A nanobody against a DUF995 domain-containing protein

The starting design is a nanobody that sits against a short helix and the neighbouring loops and strands of its target, a DUF995 domain-containing protein from Paracoccaceae. Every structure and every change in binding described here is computed, not measured.

Target sequence: MRYFCAVLAMMAGPAFSDEWAALDGLEVAAALTDRTVDYEGAWQRFNASGTTLYNAGVDSWGTWAVRGSKYCSQWPPNSAWACFDVDLKVDGSAVRFRGQGADVTVGVYRSTQ

Starting nanobody: QVQLVETGGGLVQAGGSLRLSCVASGGTDSISVMGWFRQAPGKERDFVAGINTRSGSTYYQDSVKGRFTISRDNAKNTVYLQMNSLKPEDTAVYYCKAVYMIGGVIVDLDGVWGRGTLVTVSS

This is the structural model for those sequences.
């Protein structure tokens, strides 16, 4: 006779969820200006001039601005601006761009050294 | 504790100019970024302009670029907002805000706010 023992693996969460704080317009400007963030397979630099460089293997130049509390960008040849809410990770290591719905992109700050 | 006092608000005709001042006092060495917001009646507080007090980098809302200039006198712990070519839609209470950063990281998102100064632009 064989007993089937159901082993209940309790998945204990090893850590609590990360905390994020929503930024106002001044904080968005401060968090992005002259900074570079890394995405999965890409990176982006936000220049004080209002230009932004996105690289996913090839350079793409756009324009960015703060409107209200949002980060907004425009990417030629498209003339439309896209705007996102911005959160800062509580430990200061990353920013998060929130689009409509569940559209979320995390950029980790690149080391300056 | 850091305190912020705004001055320079008033009544001005459309096309006119005003200069706002924000004087910071108290432990100001921790302030890395200062800026201006405005709130029109019944509207949310809106970002206008900011300055990194160490690098001198400036940031502007699109609607004020070319008309407004932010600057800082570090010796006086004062940030200025020069407002030119004023329009009735610039009418608002203008607030100064200071933000604390250490090592390029914002460490207190609440920051410090001034009490505000009223700007009224008549047509």
């Amino acid at each position: 006779m064989r007993y089937f023992c159901a082993v209940l693996a309790m998945m204990a969460g090893p850590a609590f969820s990360d905390e994020w704080a929503a930024l106002d317009g001044l904080e968005v400007a401060a968090a992005l200006t002259d900074r570079t963030v890394d995405y999965e397979g890409a990176w982006q630099r936000f220049n004080a001039s209002g230009t932004t460089l996105y690289n996913a293997g090839v350079d793409s130049w756009g324009t960015w601005a703060v409107r209200g509390s949002k980060y907004c960008s425009q990417w030629p040849p498209n003339s439309a601006w896209a705007c996102f809410d911005v959160d800062l990770k509580v430990d200061g290591s990353a920013v998060r761009f929130r689009g409509q719905g569940a559209d979320v992109t995390v950029g980790v700050y690149r080391s300056t050294q | 504790q850091v305190q912020l006092v705004e001055t320079g608000g008033g009544l001005v005709q459309a096309g006119g100019s005003l200069r706002l001042s924000c004087v910071a006092s108290g432990g100001t060495d921790s302030i890395s970024v200062m800026g201006w917001f405005r709130q029109a009646p019944g509207k949310e507080r809106d970002f206008v302009a900011g300055i990194n007090t160490r690098s001198g980098s400036t940031y502007y809302q699109d609607s004020v670029k070319g008309r407004f200039t932010i600057s800082r006198d570090n010796a006086k712990n004062t940030v200025y907002l020069q407002m030119n070519s004023l329009k009735p839609e610039d009418t608002a209470v203008y607030y100064c805000k200071a933000v604390y950063m250490i090592g390029g990281v914002i460490v207190d998102l609440d920051g410090v706010w001034g009490r505000g100064t009223l700007v009224t632009v008549s047509s």

Residues are numbered sequentially along each chain, not by an antibody convention.

The binder's V33 (CDR1), F37 and F47 (framework), and K97 and V99 (CDR3) gather around L26 on the target helix. Further along that helix, target A30 meets binder V33 and M101, while binder Y59 (CDR2) lies against target A29 and T33. Salt bridges join binder K97 to target D24 and E27, and binder D62 to target R67. In CDR3, I106 rests against target E27 and L88, and G104 hydrogen-bonds to target R35 through backbone atoms.

Each trial makes one or more substitutions in the incumbent, the best binder so far, and is judged against it.

Trial 1. Bottom line on V33I and G50F: poorer predicted binding. In the incumbent, V33 fits against target L26 and A30, and G50 in CDR2 only grazes L26. Both substitutions add bulk beside the same leucine, so crowding is plausible, but the variant cannot be placed reliably on the target and neither can be singled out. The starting design remains the incumbent.

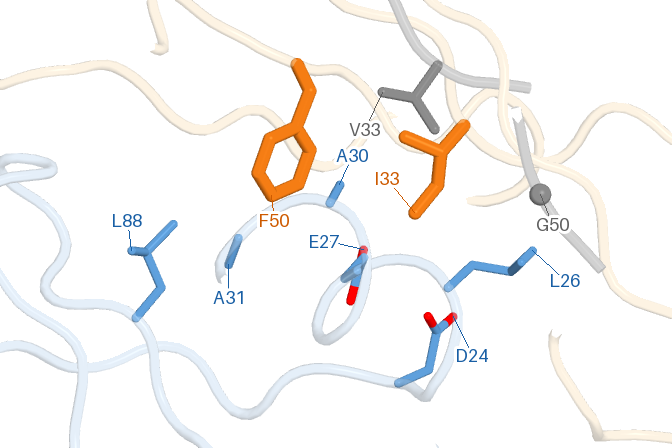
V33I and G50F near target L26, E27 and A30, with old side chains in gray, new ones in orange and target residues in blue. Dashes in these pictures mark polar contacts in a single prediction; the discussion ignores those that don't recur across predictions.

Trial 2. Due to V33G and L109I, the modelled interaction is undermined. Glycine removes the side chain that meets target L26 and A30. In CDR3, L109 only brushes target A21, L23, E27 and L88, and isoleucine moves its branch point closer to the backbone. Lost hydrophobic contact at position 33 is a reasonable suspect, though no dependable bound structure emerges to test the idea. Both substitutions are dropped.

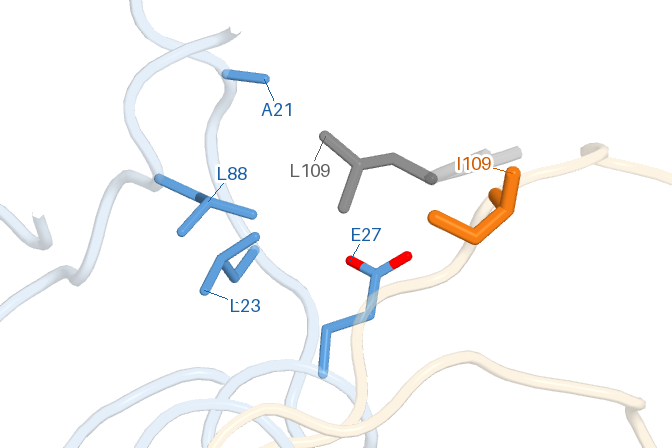
L109I near target A21, L23, E27 and L88, with the variant laid onto the earlier design's pose.

Trial 3. Under G50L and Y59K, binding to the target is expected to be worse. Leucine adds a side chain close to target L26, while lysine replaces the ring lying against target A29 and T33 with a flexible, charged chain. Either could disturb this largely nonpolar patch, and the variant's position is too uncertain to say how. The incumbent stays.

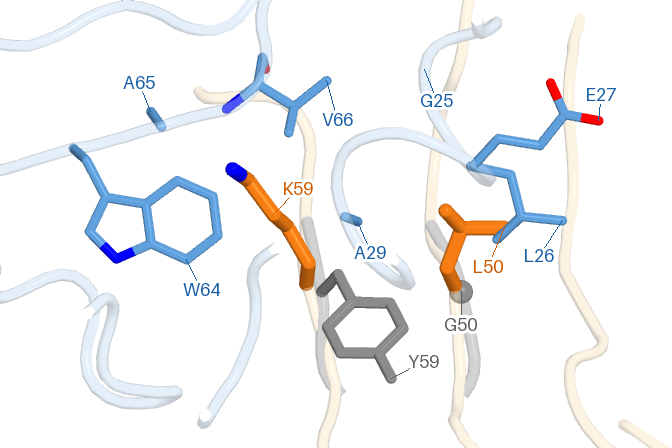
Y59K and G50L near target L26, A29 and V66, with the variant laid onto the earlier design's pose.

Trial 4. Bottom line on G50K and K97E: weaker computed binding. K97 pairs with target D24 and E27 and lays its hydrocarbon stem against L26. Glutamate would face those acids with a like charge, and lysine at position 50 would bring both bulk and charge toward the leucine. These are inferences, since the variant finds no convincing seat on the target, and it is set aside.

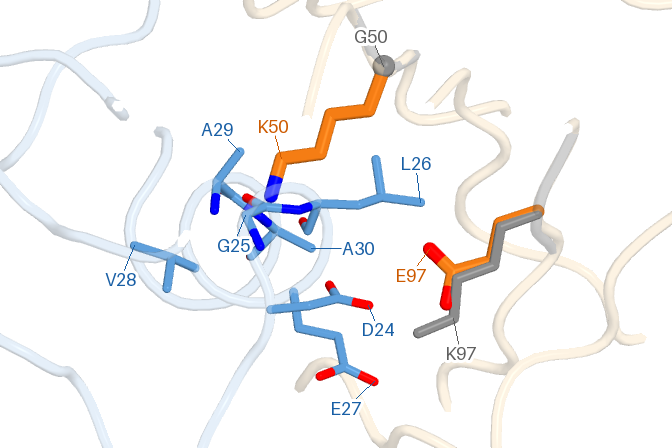
K97E and G50K near target D24, L26 and E27, with the variant laid onto the earlier design's pose.

Trial 5. Due to D110G, the predicted interaction is reinforced. This CDR3 position has no consistent contact with the target before or after, so contacts do not explain the gain. Glycine may let the loop adopt a more suitable backbone shape, or it may help to remove a negative charge from a loop that faces an acidic patch. The variant becomes the incumbent.

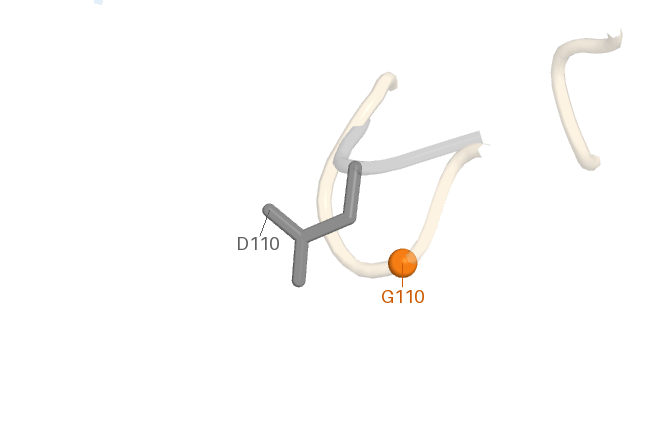
D110G, with no target residue close enough to be drawn.

Trial 6. Under G35T, Y59W and G103V, modelled binding is far worse. In the incumbent, G35 in CDR1 skims target L26, Y59 lies against target A29, A30 and T33, and G103 in CDR3 just reaches target D91. All three residues grow, and the two glycines give up their backbone freedom. A poorer fit is a plausible reading, but without a trustworthy complex the damage cannot be apportioned. None is kept.

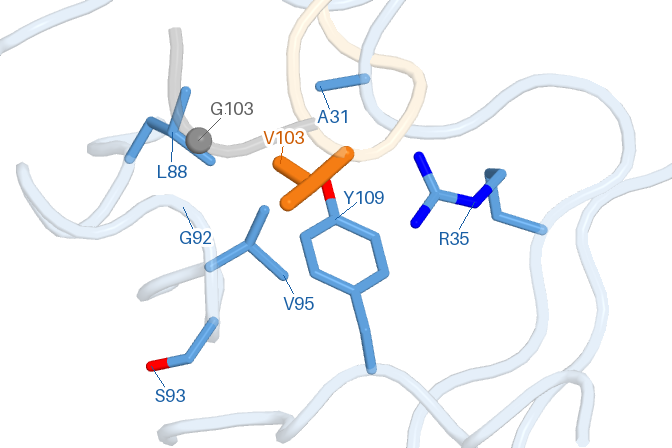
G103V near target A31, R35, L88 and G92, with the variant laid onto the earlier design's pose.

Trial 7. Bottom line on M34V and Y100T: improved predicted binding. Position 34 in CDR1 only grazes target L26 with either side chain, and position 100 in CDR3 has no lasting target contact. The differences appear elsewhere: binder L109 settles against target L88, and the contacts of M101 with target A30 and I106 with target E27, seen in the starting design, return. The smaller, beta-branched residues may help position CDR3 indirectly. Both are carried forward.

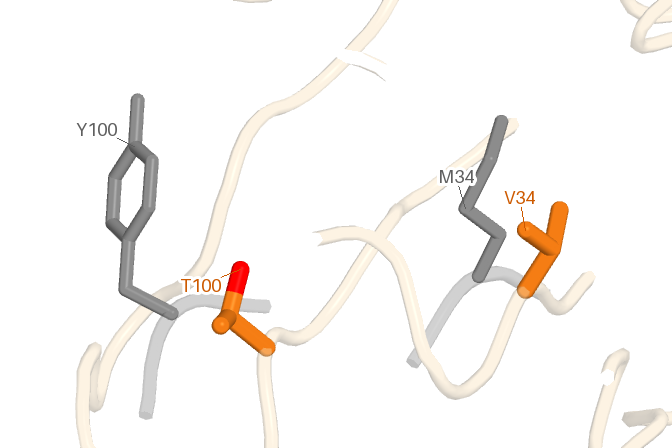
M34V and Y100T, with no target residue close enough to be drawn.

Trial 8. Due to V33A and R54S, the computed interaction is weakened. Alanine still touches target L26 but no longer reaches A30 as valine does. Position 54 in CDR2 makes no regular target contact as arginine or serine. The shortened reach at position 33 is the visible explanation, although a contribution from R54S cannot be excluded. The incumbent is unchanged.

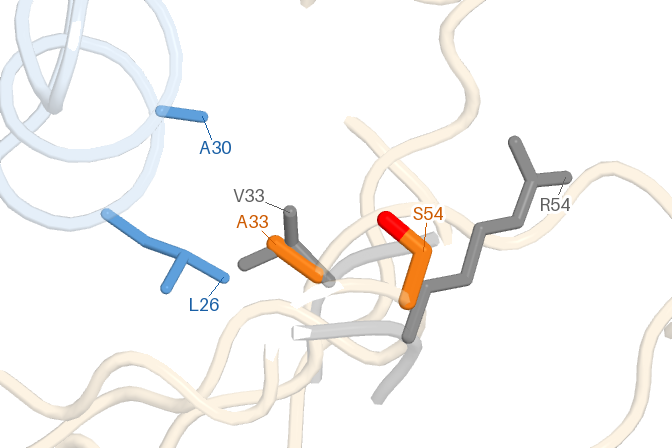
V33A and R54S, with target L26 and A30.

Trial 9. Under L109Y and G110Y, predicted binding is worse. In the incumbent, L109 leans on target L88, and G110 now forms a backbone hydrogen bond to target E27. Neither tyrosine keeps a stable contact. Binder Y59 gains target A30, but M101 loses it, and the hydrogen bond from G104 to target R35 disappears. The two large rings appear to unseat CDR3, and both are discarded.

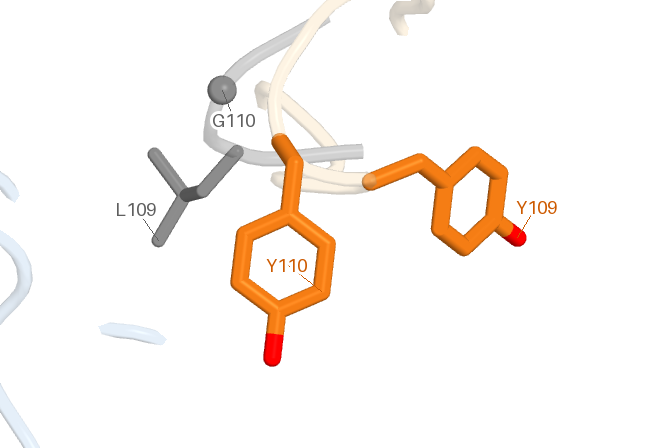
L109Y and G110Y, with the old binder laid onto the new pose and no target residue close enough to be drawn.

Trial 10. Bottom line on K97Y and M101L: much poorer modelled binding. Tyrosine cannot replace the salt bridges from K97 to target D24 and E27, and it puts a rigid ring beside target L26. Leucine is a milder exchange for the methionine that touches target A30. Chemistry points to position 97, although the pair is tested together and yields no reliable bound arrangement. The variant is rejected.

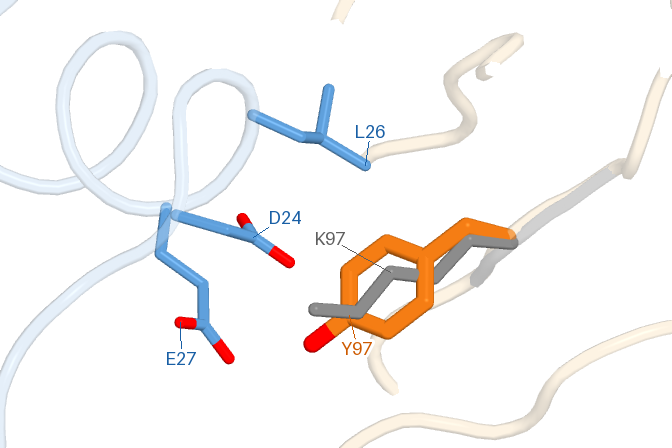
K97Y near target D24, L26 and E27, with the variant laid onto the earlier design's pose.

Trial 11. Due to V33Q, the predicted interaction is undermined. Glutamine keeps the contact with target A30 but loses L26. Elsewhere, binder D46 gains a hydrogen bond to the backbone of target G68, binder S57 gains one to target D34, and L109 shifts from target L88 to A21. These additions do not compensate. As a lone substitution, V33Q gives direct evidence that a compact hydrophobic residue suits this position better than a longer polar one. Valine stays.

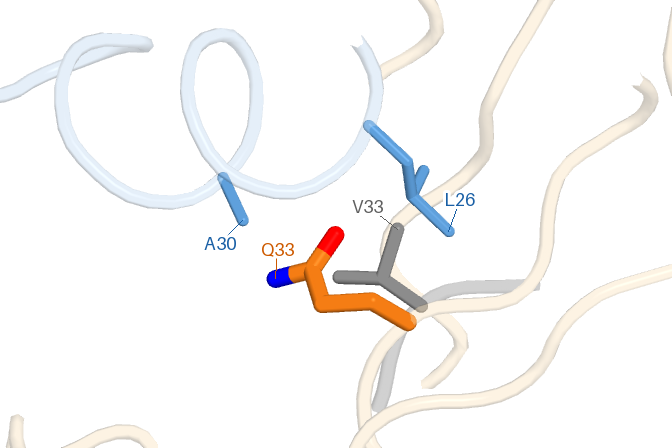
V33Q beside target L26 and A30.

Trial 12. Under V33W and G35V, binding is expected to be far worse. Valine 33 already fits against target L26 and A30, and glycine 35 lies at the edge of the same leucine. Enlarging both probably overfills the space that receives the helix, though the variant has no well-defined placement to confirm this. Neither substitution is retained.

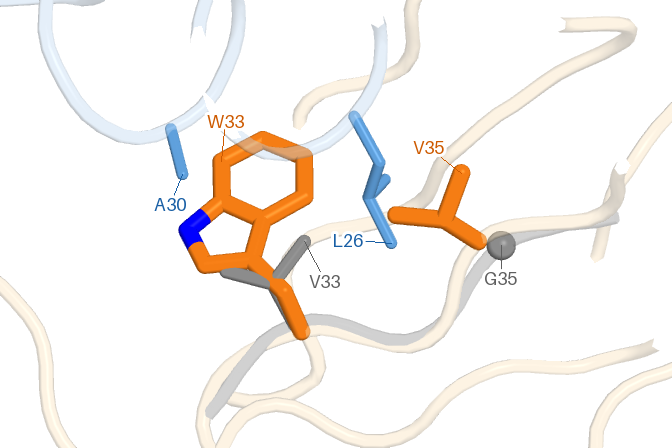
V33W and G35V near target L26 and A30, with the variant laid onto the earlier design's pose.

Trial 13. Bottom line on Y59R: far poorer computed binding. The tyrosine ring covers target A29 and T33, whereas the arginine variant cannot be located on the target with any certainty. Here the loss belongs to one substitution. Together with the earlier lysine and tryptophan variants, which carried other changes, it suggests that this surface prefers an uncharged ring of tyrosine's size. The incumbent stands.

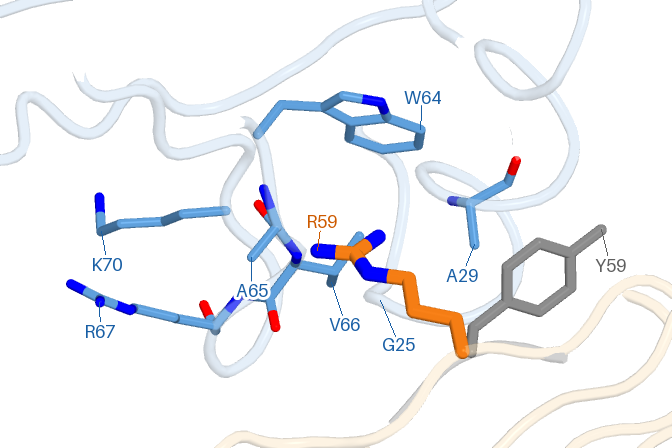
Y59R near target A29, V66 and R67, with the variant laid onto the earlier design's pose.

Trial 14. Due to D29S, S57T and M101L, the modelled interaction is reinforced. Binder position 29 in CDR1 has no persistent target contact either way. In CDR2, S57 brushes target D34 and A48, and threonine brushes T33 and A48. L101 touches target A30 more lightly than methionine did. Framework Q61 gains a hydrogen bond to the backbone of target V66, while V99 loses its contact with target L26. The new bond may help, but no single substitution can take the credit. M101L is evidently tolerated here, which strengthens the case against K97Y in trial 10. All three enter the incumbent.

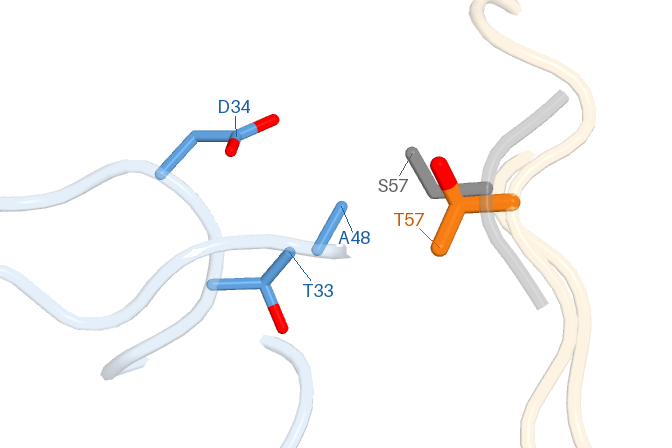
S57T near target T33, D34 and A48.

Trial 15. Under T53L and D108N, predicted binding is better. Neither position 53 in CDR2 nor position 108 in CDR3 holds a contact with the target, before or after, but binder V99 regains target L26. The effect is presumably indirect. Like D110G and D29S, D108N removes a negative charge, which could suit the acidic site, though T53L may matter as much. Both are carried forward.

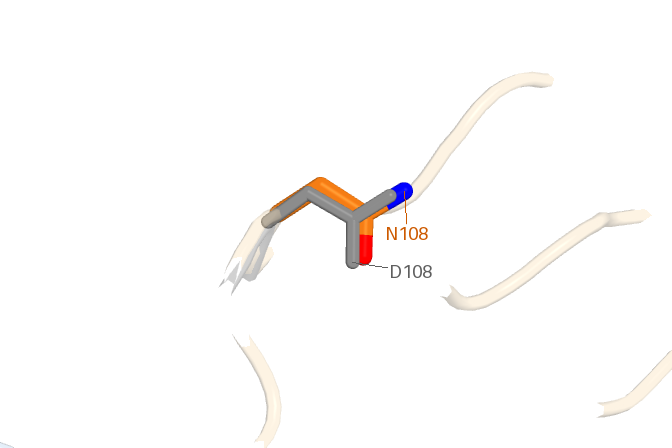
D108N, with no target residue close enough to be drawn.

Trial 16. Bottom line on G50Y and G110A: much weaker predicted binding. Where G50 only grazed target L26, tyrosine presses against L26, A29 and A30 and hydrogen-bonds to target T33 and the backbone of A29. Binder Y59 picks up contact and a backbone hydrogen bond with target V66, and L109 reaches target A21. However, A110 lacks glycine's bond to target E27, V33 loses target L26, Y59 loses its hydrogen bond to target T33, and Q61 comes away from target R67. New contacts need not help if they displace established ones. The two effects cannot be separated, and neither substitution is kept.

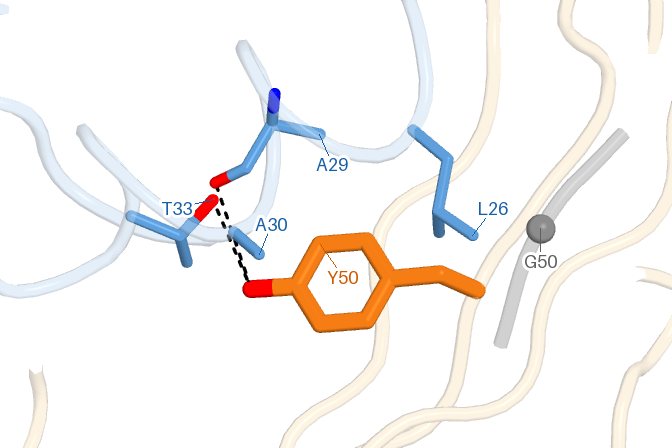
G50Y beside target L26, A29, A30 and T33.

The best design overall comes from trial 15 and carries D29S, M34V, T53L, S57T, Y100T, M101L, D108N and D110G. It is predicted to bind far better than the starting design, and its interface is modelled with confidence.

Final nanobody: QVQLVETGGGLVQAGGSLRLSCVASGGTSSISVVGWFRQAPGKERDFVAGINLRSGTTYYQDSVKGRFTISRDNAKNTVYLQMNSLKPEDTAVYYCKAVTLIGGVIVNLGGVWGRGTLVTVSS

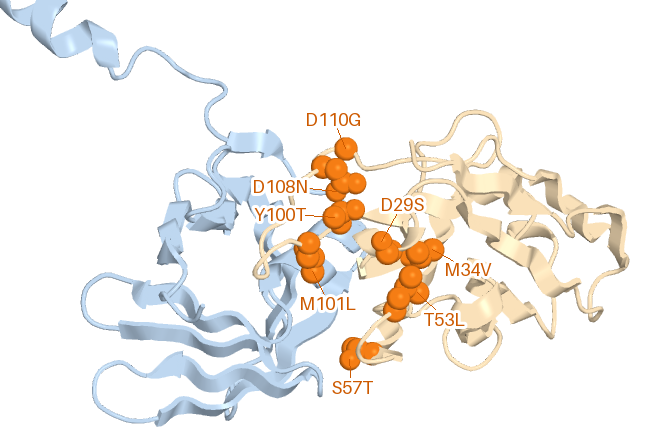
The whole final complex, with the target in pale blue, the binder in pale orange and side chains that differ from the start as orange spheres.

For this target, the predictions favor a close hydrophobic fit around L26, supplied by binder V33, F37, F47 and V99, with a positive K97 pairing with target D24 and E27. They favor tyrosine at binder position 59, covering target A29 and hydrogen-bonding to T33. Beside it, binder Q61 bonds to the backbone of target V66 and G68, and the acidic D62 pairs with target R67, although neither was varied.

In CDR3, the favored design spreads aliphatic side chains over the target: L101 on A30, V105 on G92, I106 on E27, A30, A31 and L88, and L109 on L88. Glycines at binder positions 104 and 110 accompany backbone hydrogen bonds to target R35 and E27.

The predictions argue against replacing binder V33, Y59 or K97, and against putting side chains on G35, G50 or G110, with the caution that most of these changes were tested in combination. They favor leaving the residues around target L26 intact and adjusting the positions behind and beside the contact surface, including trading acidic side chains there for neutral ones.